An arginine on a helix, next to a strand surface of leucine, isoleucine and valine, marks this site on the ribonuclease P protein component from a Patescibacteria bacterium. The binder is a nanobody, numbered sequentially along its chain, as is the target. All structures and binding changes here are computed predictions, not observations.

Target: MLKKINIIRLKKEFEEIRTRGEIHQSPIFGLVTLDIRSEGESRFGFVISKKISKKAVVRNKIRRLLAESVRVNLKNIKKGYLVLFLVKKEIIGMKFGEVETEVKRMFERMGIKKQEKRLGVEG

Starting nanobody: QVQLVESGGGLVQVGGSLRLSCVVSGSISNFLSMGWYRQAPGKRREMVADIFAGFVENYAGSVKGRFTISRDNAKKTSYLQMNNVKPEDTGVYYCRLDYGRPYWGQGTQVTVSS

Folding the sequences together gives this model.
């Protein structure tokens, strides 16, 4: 779903975001962001502990919901960010539309959404 | 100035328990993680446990089920409860705080004897 270029994969990326990131809380996840000031694609990670659910199937479903929410909104996200989702129990049982709505709200609140003057956005 | 002071180290028998404390001083709030690292002679410093973003706990595989990390925000203190200790747990234990950058304590020695 998300392409490799949009996934946090390197140990140094995780170290950077965990030490320098800025966290904001929503009812269903914490969102840690870091502007690495690069022209590269923004990269996303999802932390879903076994405390959320012992069932891997449930954790994988949550991961897919969040990843899809990011994927469908990727055009509206600034480049050069590291973004880490820290999942909370309250996400369990939520539908895609509810999750996507909260993801978009948090992206706008944290200032990682692109500016609205883009002509192609409405077209 | 942010400073970290570890305490509670010492000699402990195999199978015993020990509780380490790390007190944070200075004006800080909204720090991202606190954790414990250890270093045995001739080895690299390794992560033992941390609490990321106040609620995500991570443990090294070698200590999972035996060690528990916790923190008391009112006292600005992190604890590492070490149960059922083994000889390989011997080393200097360092507290780490992530607050814009990593901060480290001076370390406290833990020695496990048979």
């Amino acid at each position: 779903m998300l392409k490799k270029i949009n996934i946090i994969r390197l140990k140094k990326e995780f170290e950077e975001i965990r030490t320098r990131g800025e966290i904001h809380q929503s009812p269903i996840f914490g969102l840690v962001t870091l502007d690495i000031r690069s022209e590269g694609e923004s990269r996303f990670g999802f932390v879903i502990s076994k405390k959320i659910s012992k069932k891997a199937v449930v954790r994988n479903k949550i991961r897919r919901l969040l990843a899809e929410s990011v994927r469908v909104n990727l055009k509206n996200i600034k480049k050069g960010y590291l973004v880490l989702f820290l999942v909370k129990k309250e996400i369990i049982g939520m539908k895609f539309g509810e999750v996507e709505t909260e993801v978009k709200r948090m992206f706008e609140r944290m200032g990682i959404k692109k500016q609205e003057k883009r002509l192609g956005v409405e077209g | 100035q942010v400073q970290l002071v570890e305490s509670g180290g010492g000699l402990v028998q195999v199978g015993g328990s020990l509780r380490l404390s790390c007190v944070v001083s200075g004006s800080i709030s909204n720090f991202l993680s606190m954790g414990w690292y250890r270093q045995a002679p001739g080895k690299r410093r390794e992560m033992v446990a941390d609490i990321f973003a106040g609620f995500v706990e991570n443990y090294a595989g070698s200590v999972k089920g035996r060690f528990t990390i916790s923190r008391d925000n009112a006292k600005k203190t992190s604890y590492l409860q070490m149960n059922n200790v083994k000889p390989e747990d011997t080393g200097v234990y360092y507290c780490r705080l992530d607050y814009g950058r990593p901060y480290w304590g001076q370390g406290t020695q833990v020695t496990v004897s048979s």

That arginine is the target's R18. At the start, the binder's D50 and D98 form salt bridges with it, S33 hydrogen-bonds to it, and L32 and F52 pack against it.

## Variant 1

Is D50R+F52I+F55I+R96Y a predicted gain, loss or wash?

Result: A loss. No reliable pose emerges. The replacements remove the binder's salt bridges from D50 to R18 and from R96 to E15, along with two CDR2 rings resting on the target's L86. Arginine facing R18 may be repulsive, but no single cause is isolated.

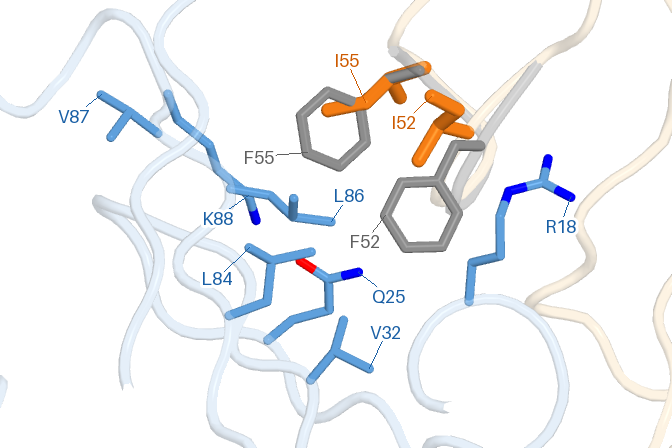
F55I and F52I, laid onto the earlier pose near R18, L86 and K88, with old side chains gray, new ones orange and target residues blue. The close-ups each come from a single predicted structure, whose polar contacts are dashed; the description keeps to bonds found in a majority of the models.

## Variant 2

Does F52V compromise predicted binding?

Result: Yes, it does. The binder's F52 lies against the target's R18, L84 and L86. Valine is probably too short to cover that patch, though the new pose is uncertain.

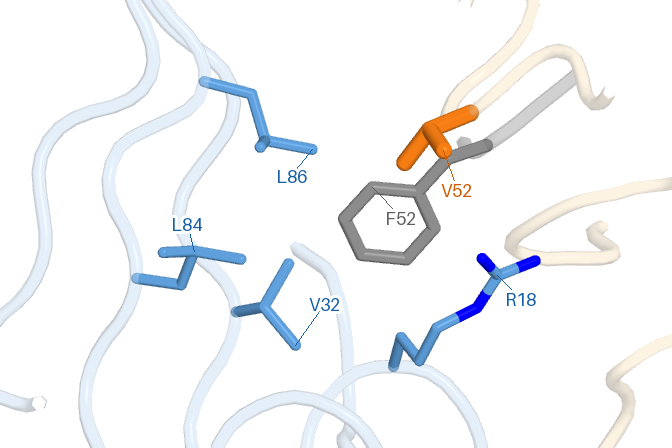
F52V beside the target's R18, L84 and L86.

## Variant 3

Is E57D expected to bind less well than the best design so far?

Result: No, about as well. Both acids form a salt bridge from CDR2 to the target's K51, whose flexible side chain likely accommodates the shorter one. E57 stays.

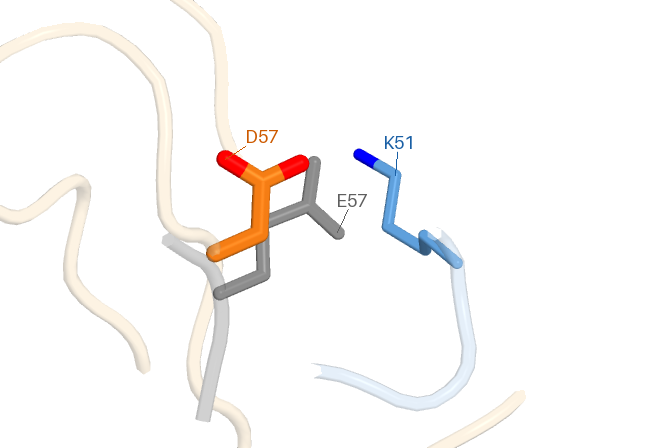
E57D with the target's K51.

## Variant 4

Would ordering F52E give me a better predicted binder?

Result: No, a far worse one, with no dependable pose. An acid might seem suited to the target's R18, but this position also meets L84 and L86, where burying a charge is probably costly.

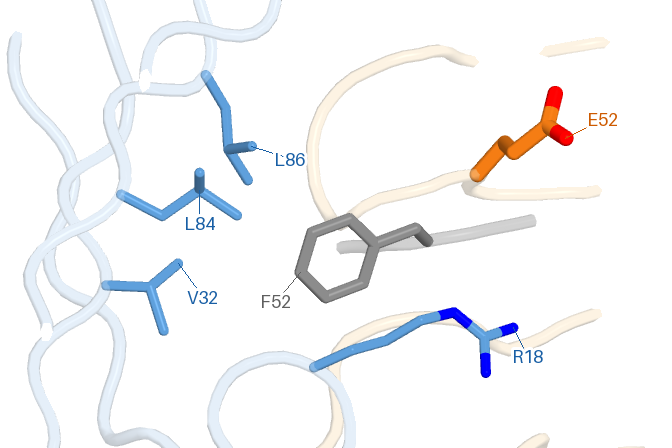
F52E near the target's R18, V32, L84 and L86.

## Variant 5

Is A53S predicted to be the better binder?

Result: No, it is predicted worse. The binder's A53, in CDR2, only grazes the target's I23, Q25 and L86. The added hydroxyl may crowd this mostly nonpolar spot, but its placement is uncertain.

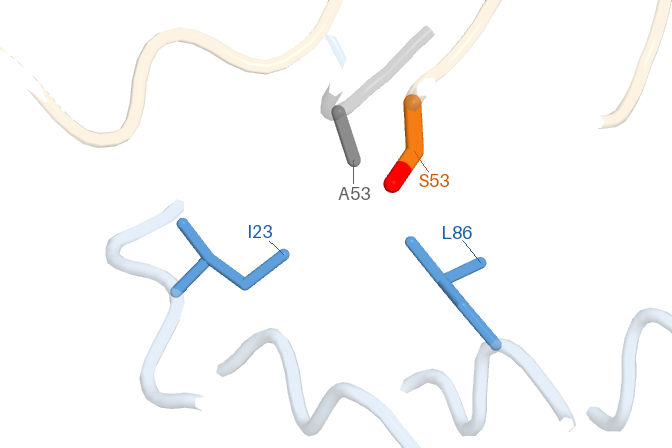
A53S next to the target's I23 and L86.

## Variant 6

Is S33E a predicted improvement on the best design so far?

Result: No, a step backward. Serine in CDR1 hydrogen-bonds to the target's R18, while glutamate yields no trustworthy pose. It may be too long, or too close to the acids already there.

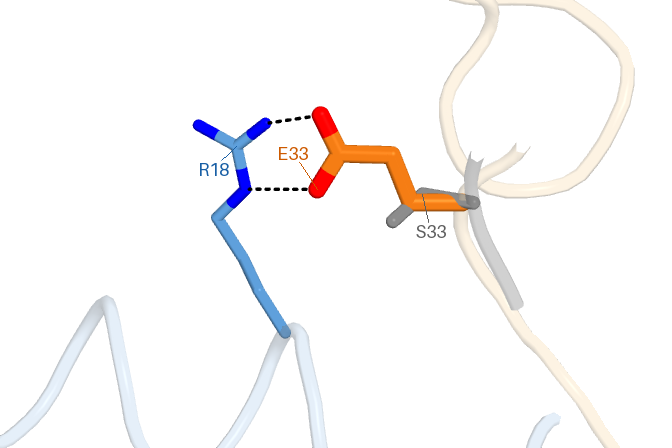
S33E with the target's R18.

## Variant 7

Does the prediction make L32F a gain, loss or wash?

Result: A loss. The binder's L32, in CDR1, nestles among the target's R18, G21, I23 and V32. A rigid ring may not fit there, and the complex is no longer modelled reliably.

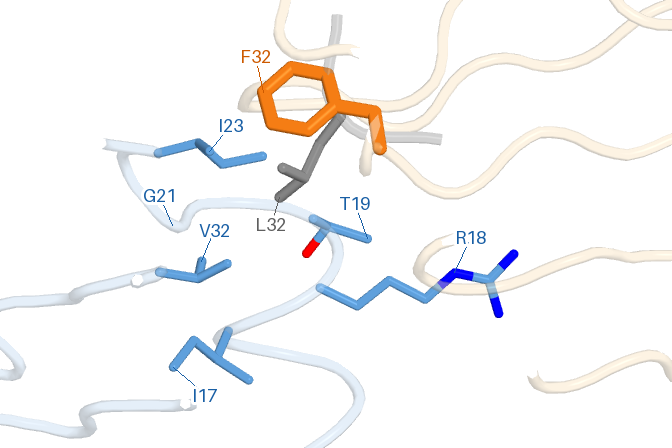
L32F among the target's R18, G21, I23 and V32.

## Variant 8

Is Y99S expected to compromise binding?

Result: No, predicted binding strengthens, and this becomes the best design so far. The CDR3 tyrosine has no stable target contact, while serine just brushes T19. The binder's L32 now also packs against T19, and its R96 loses the salt bridge to E15. Shedding the ring may let the loops settle differently.

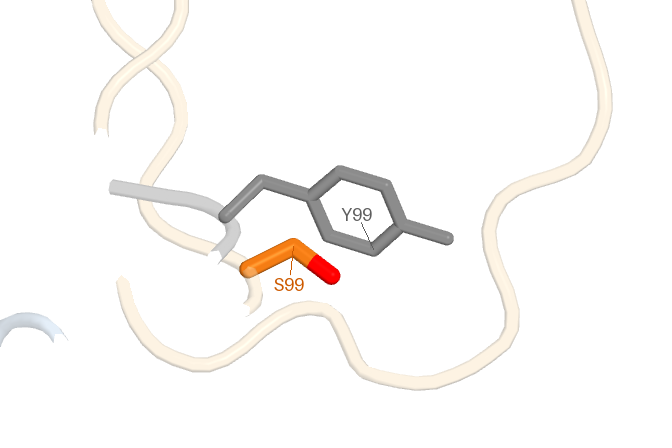
Y99S, with no target residue close enough to draw.

## Variant 9

Is L32V predicted to bind less well than the best design so far?

Result: No, about as well. Valine keeps the target's R18 and G21 but gives up T19, I23 and V32. The contacts don't explain why this costs so little. L32 stays.

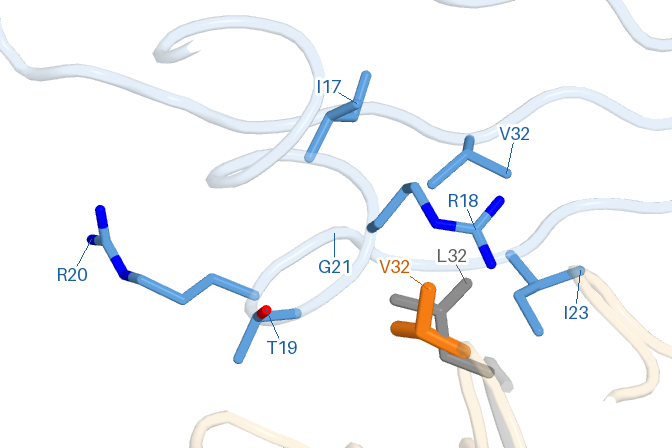
L32V near the target's R18, T19, G21, I23 and V32.

## Variant 10

Would D50Y+F52D+V56L+D98W give me a better predicted binder?

Result: No, a far worse one, without a credible pose. The binder loses D50's salt bridge to R18 and puts an acid at 52, echoing F52E. It also enlarges V56, which rests on the target's L86, and D98, which by now only packs against T19. Any of these could contribute.

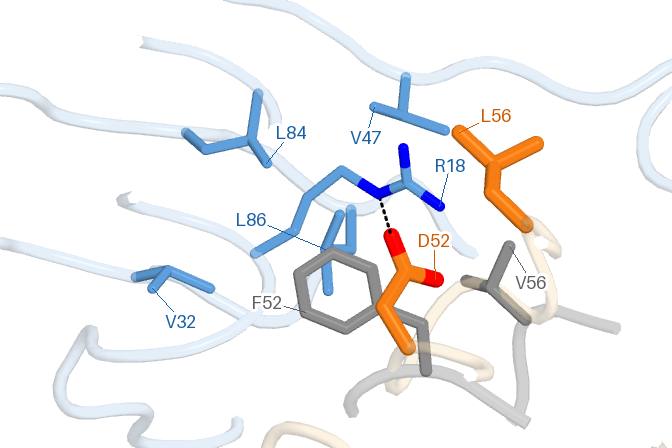
F52D and V56L near the target's R18, V47, L84 and L86.

## Variant 11

Is G100T predicted to be the better binder?

Result: No, it is predicted far worse. The CDR3 glycine makes a backbone-to-backbone hydrogen bond with the target's T19, whereas threonine holds no lasting contact. A new bond from the binder's N30 to the I23 backbone does not compensate. The loop may need a shape that suits glycine.

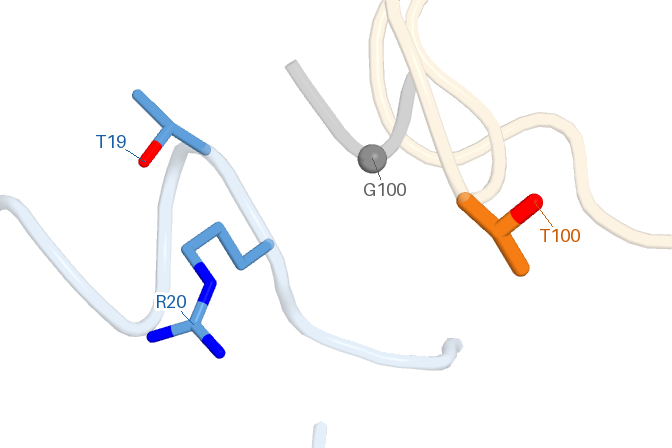
G100T beside the target's T19 and R20.

## Variant 12

Does N30M+F31S+F55H+D98G improve on the best design so far in the prediction?

Result: No, it is a large step backward, and the pose is unresolved. Beforehand, the binder's N30 and F31 lightly touch the target's I23, D98 meets T19, and F55 covers G30, L86 and K88. More polar histidine may suit that last patch poorly, but its effect cannot be separated.

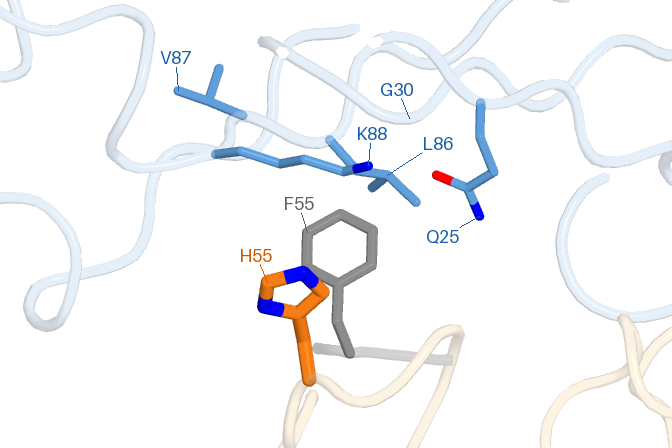
F55H, laid onto the earlier pose near the target's G30, L86 and K88.

## Variant 13

Is A53G a predicted gain, loss or wash?

Result: A large gain, making this the best design so far. At this stage alanine packs against the target's I23 and bonds through its backbone to Q25. Glycine keeps only the hydrogen bond. Together with A53S, this suggests that space is tight, or that CDR2 benefits from glycine's backbone freedom.

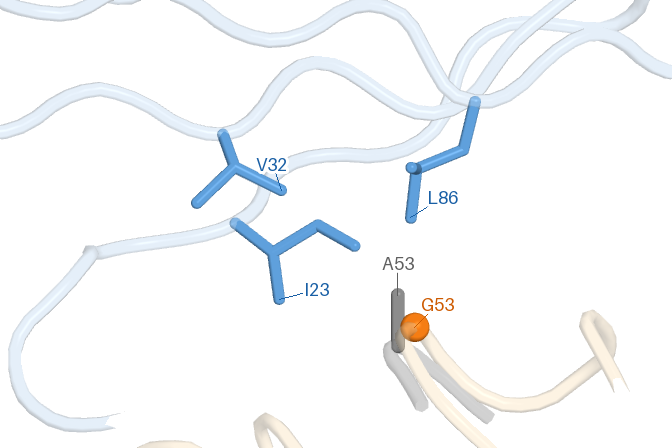
A53G near the target's I23, V32 and L86.

## Variant 14

Does I28V+F52L+E57I+D98A compromise predicted binding?

Result: No, it strengthens it, and all four replacements carry forward. The binder's L52 keeps R18 and L86 but lets go of L84, and I57 trades the K51 salt bridge for a glancing touch. A98 still meets T19, while position 28 has no consistent contact before or after.

Elsewhere, the binder's N30 gains packing against E22, and G100 loses its bond to T19, so that bond appears dispensable. Removing two acids may make burial easier, but no replacement can be credited alone.

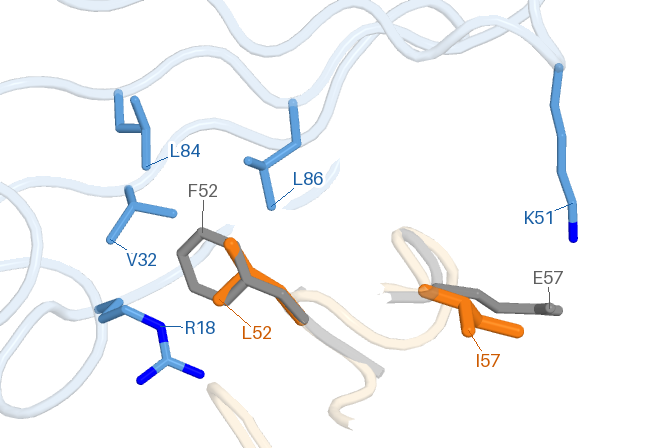
F52L and E57I near the target's R18, K51, L84 and L86.

## Variant 15

Is G53D+I57S+A98P+S99H expected to bind less well than the best design so far?

Result: Yes, far less well, with no convincing pose. Aspartate puts bulk and charge where glycine bonds to the target's Q25, and proline constrains CDR3 beside T19. Both are plausible causes, though the light contacts of the binder's I57 and S99 are also at stake.

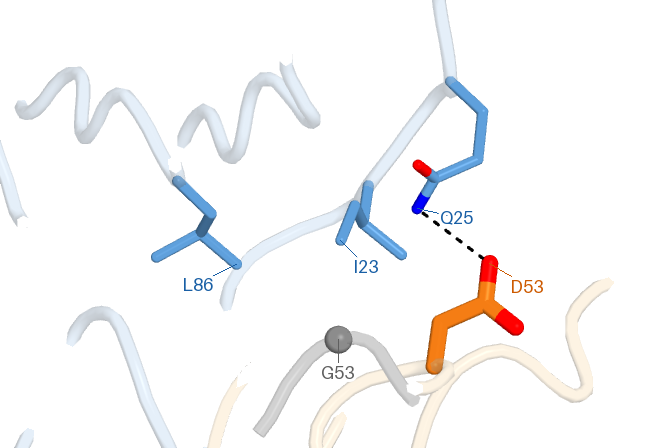
G53D by the target's I23, Q25 and L86.

## Variant 16

Would ordering N30H+G53A+F55V+R101Y give me a better predicted binder?

Result: No, a far worse one. The binder's H30 loses asparagine's hold on E22 and the I23 backbone, and V55 loses the ring's packing on L86 and K88. A53 forfeits the Q25 bond, while Y101 skims T19 as arginine did. Reversing A53G probably contributes, alongside the other lost contacts.

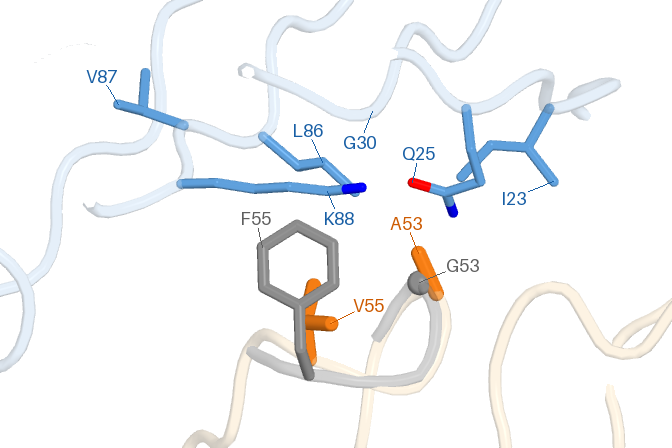
F55V and G53A near the target's I23, Q25, L86 and K88.

## What this target wants

The best design overall is variant 14, carrying I28V+F52L+A53G+E57I+D98A+Y99S. It is predicted to bind far better than the start, with a confidently modelled interface.

Final nanobody: QVQLVESGGGLVQVGGSLRLSCVVSGSVSNFLSMGWYRQAPGKRREMVADILGGFVINYAGSVKGRFTISRDNAKKTSYLQMNNVKPEDTGVYYCRLASGRPYWGQGTQVTVSS

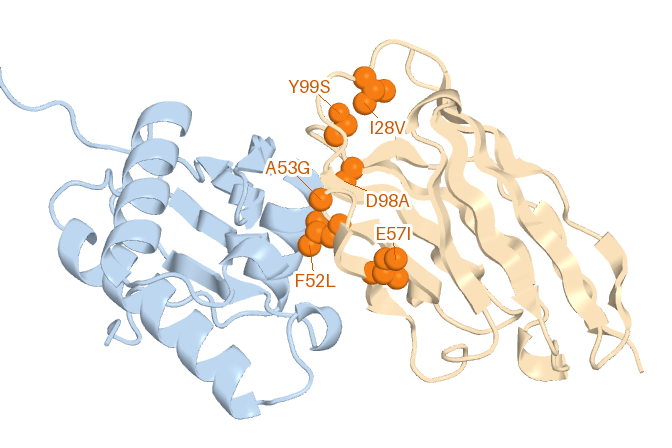
The final complex, with the target pale blue, the binder pale orange and side chains that differ from the start as orange spheres.

The predictions favor surrounding the target's R18 with the binder's D50 for a salt bridge, framework Y37 for a hydrogen bond, and nonpolar packing at 32 and 52. Leucine or valine suits 32, and phenylalanine or leucine suits 52. The target's L86 is covered by L52, F55 and V56, although the last two were never changed alone.

They also favor small binder residues close to the target: glycine at 53, bonding to Q25, and serine at 99 and glycine at 100 near T19. The binder's R96, A98 and P102 contact T19 too, and N30 holds the strand at E22 and I23. Acids at 57 and 98 appear optional.

The predictions argue against a ring at 32, glutamate at 33, valine or an acid at 52, alanine or anything larger at 53, and threonine at 100.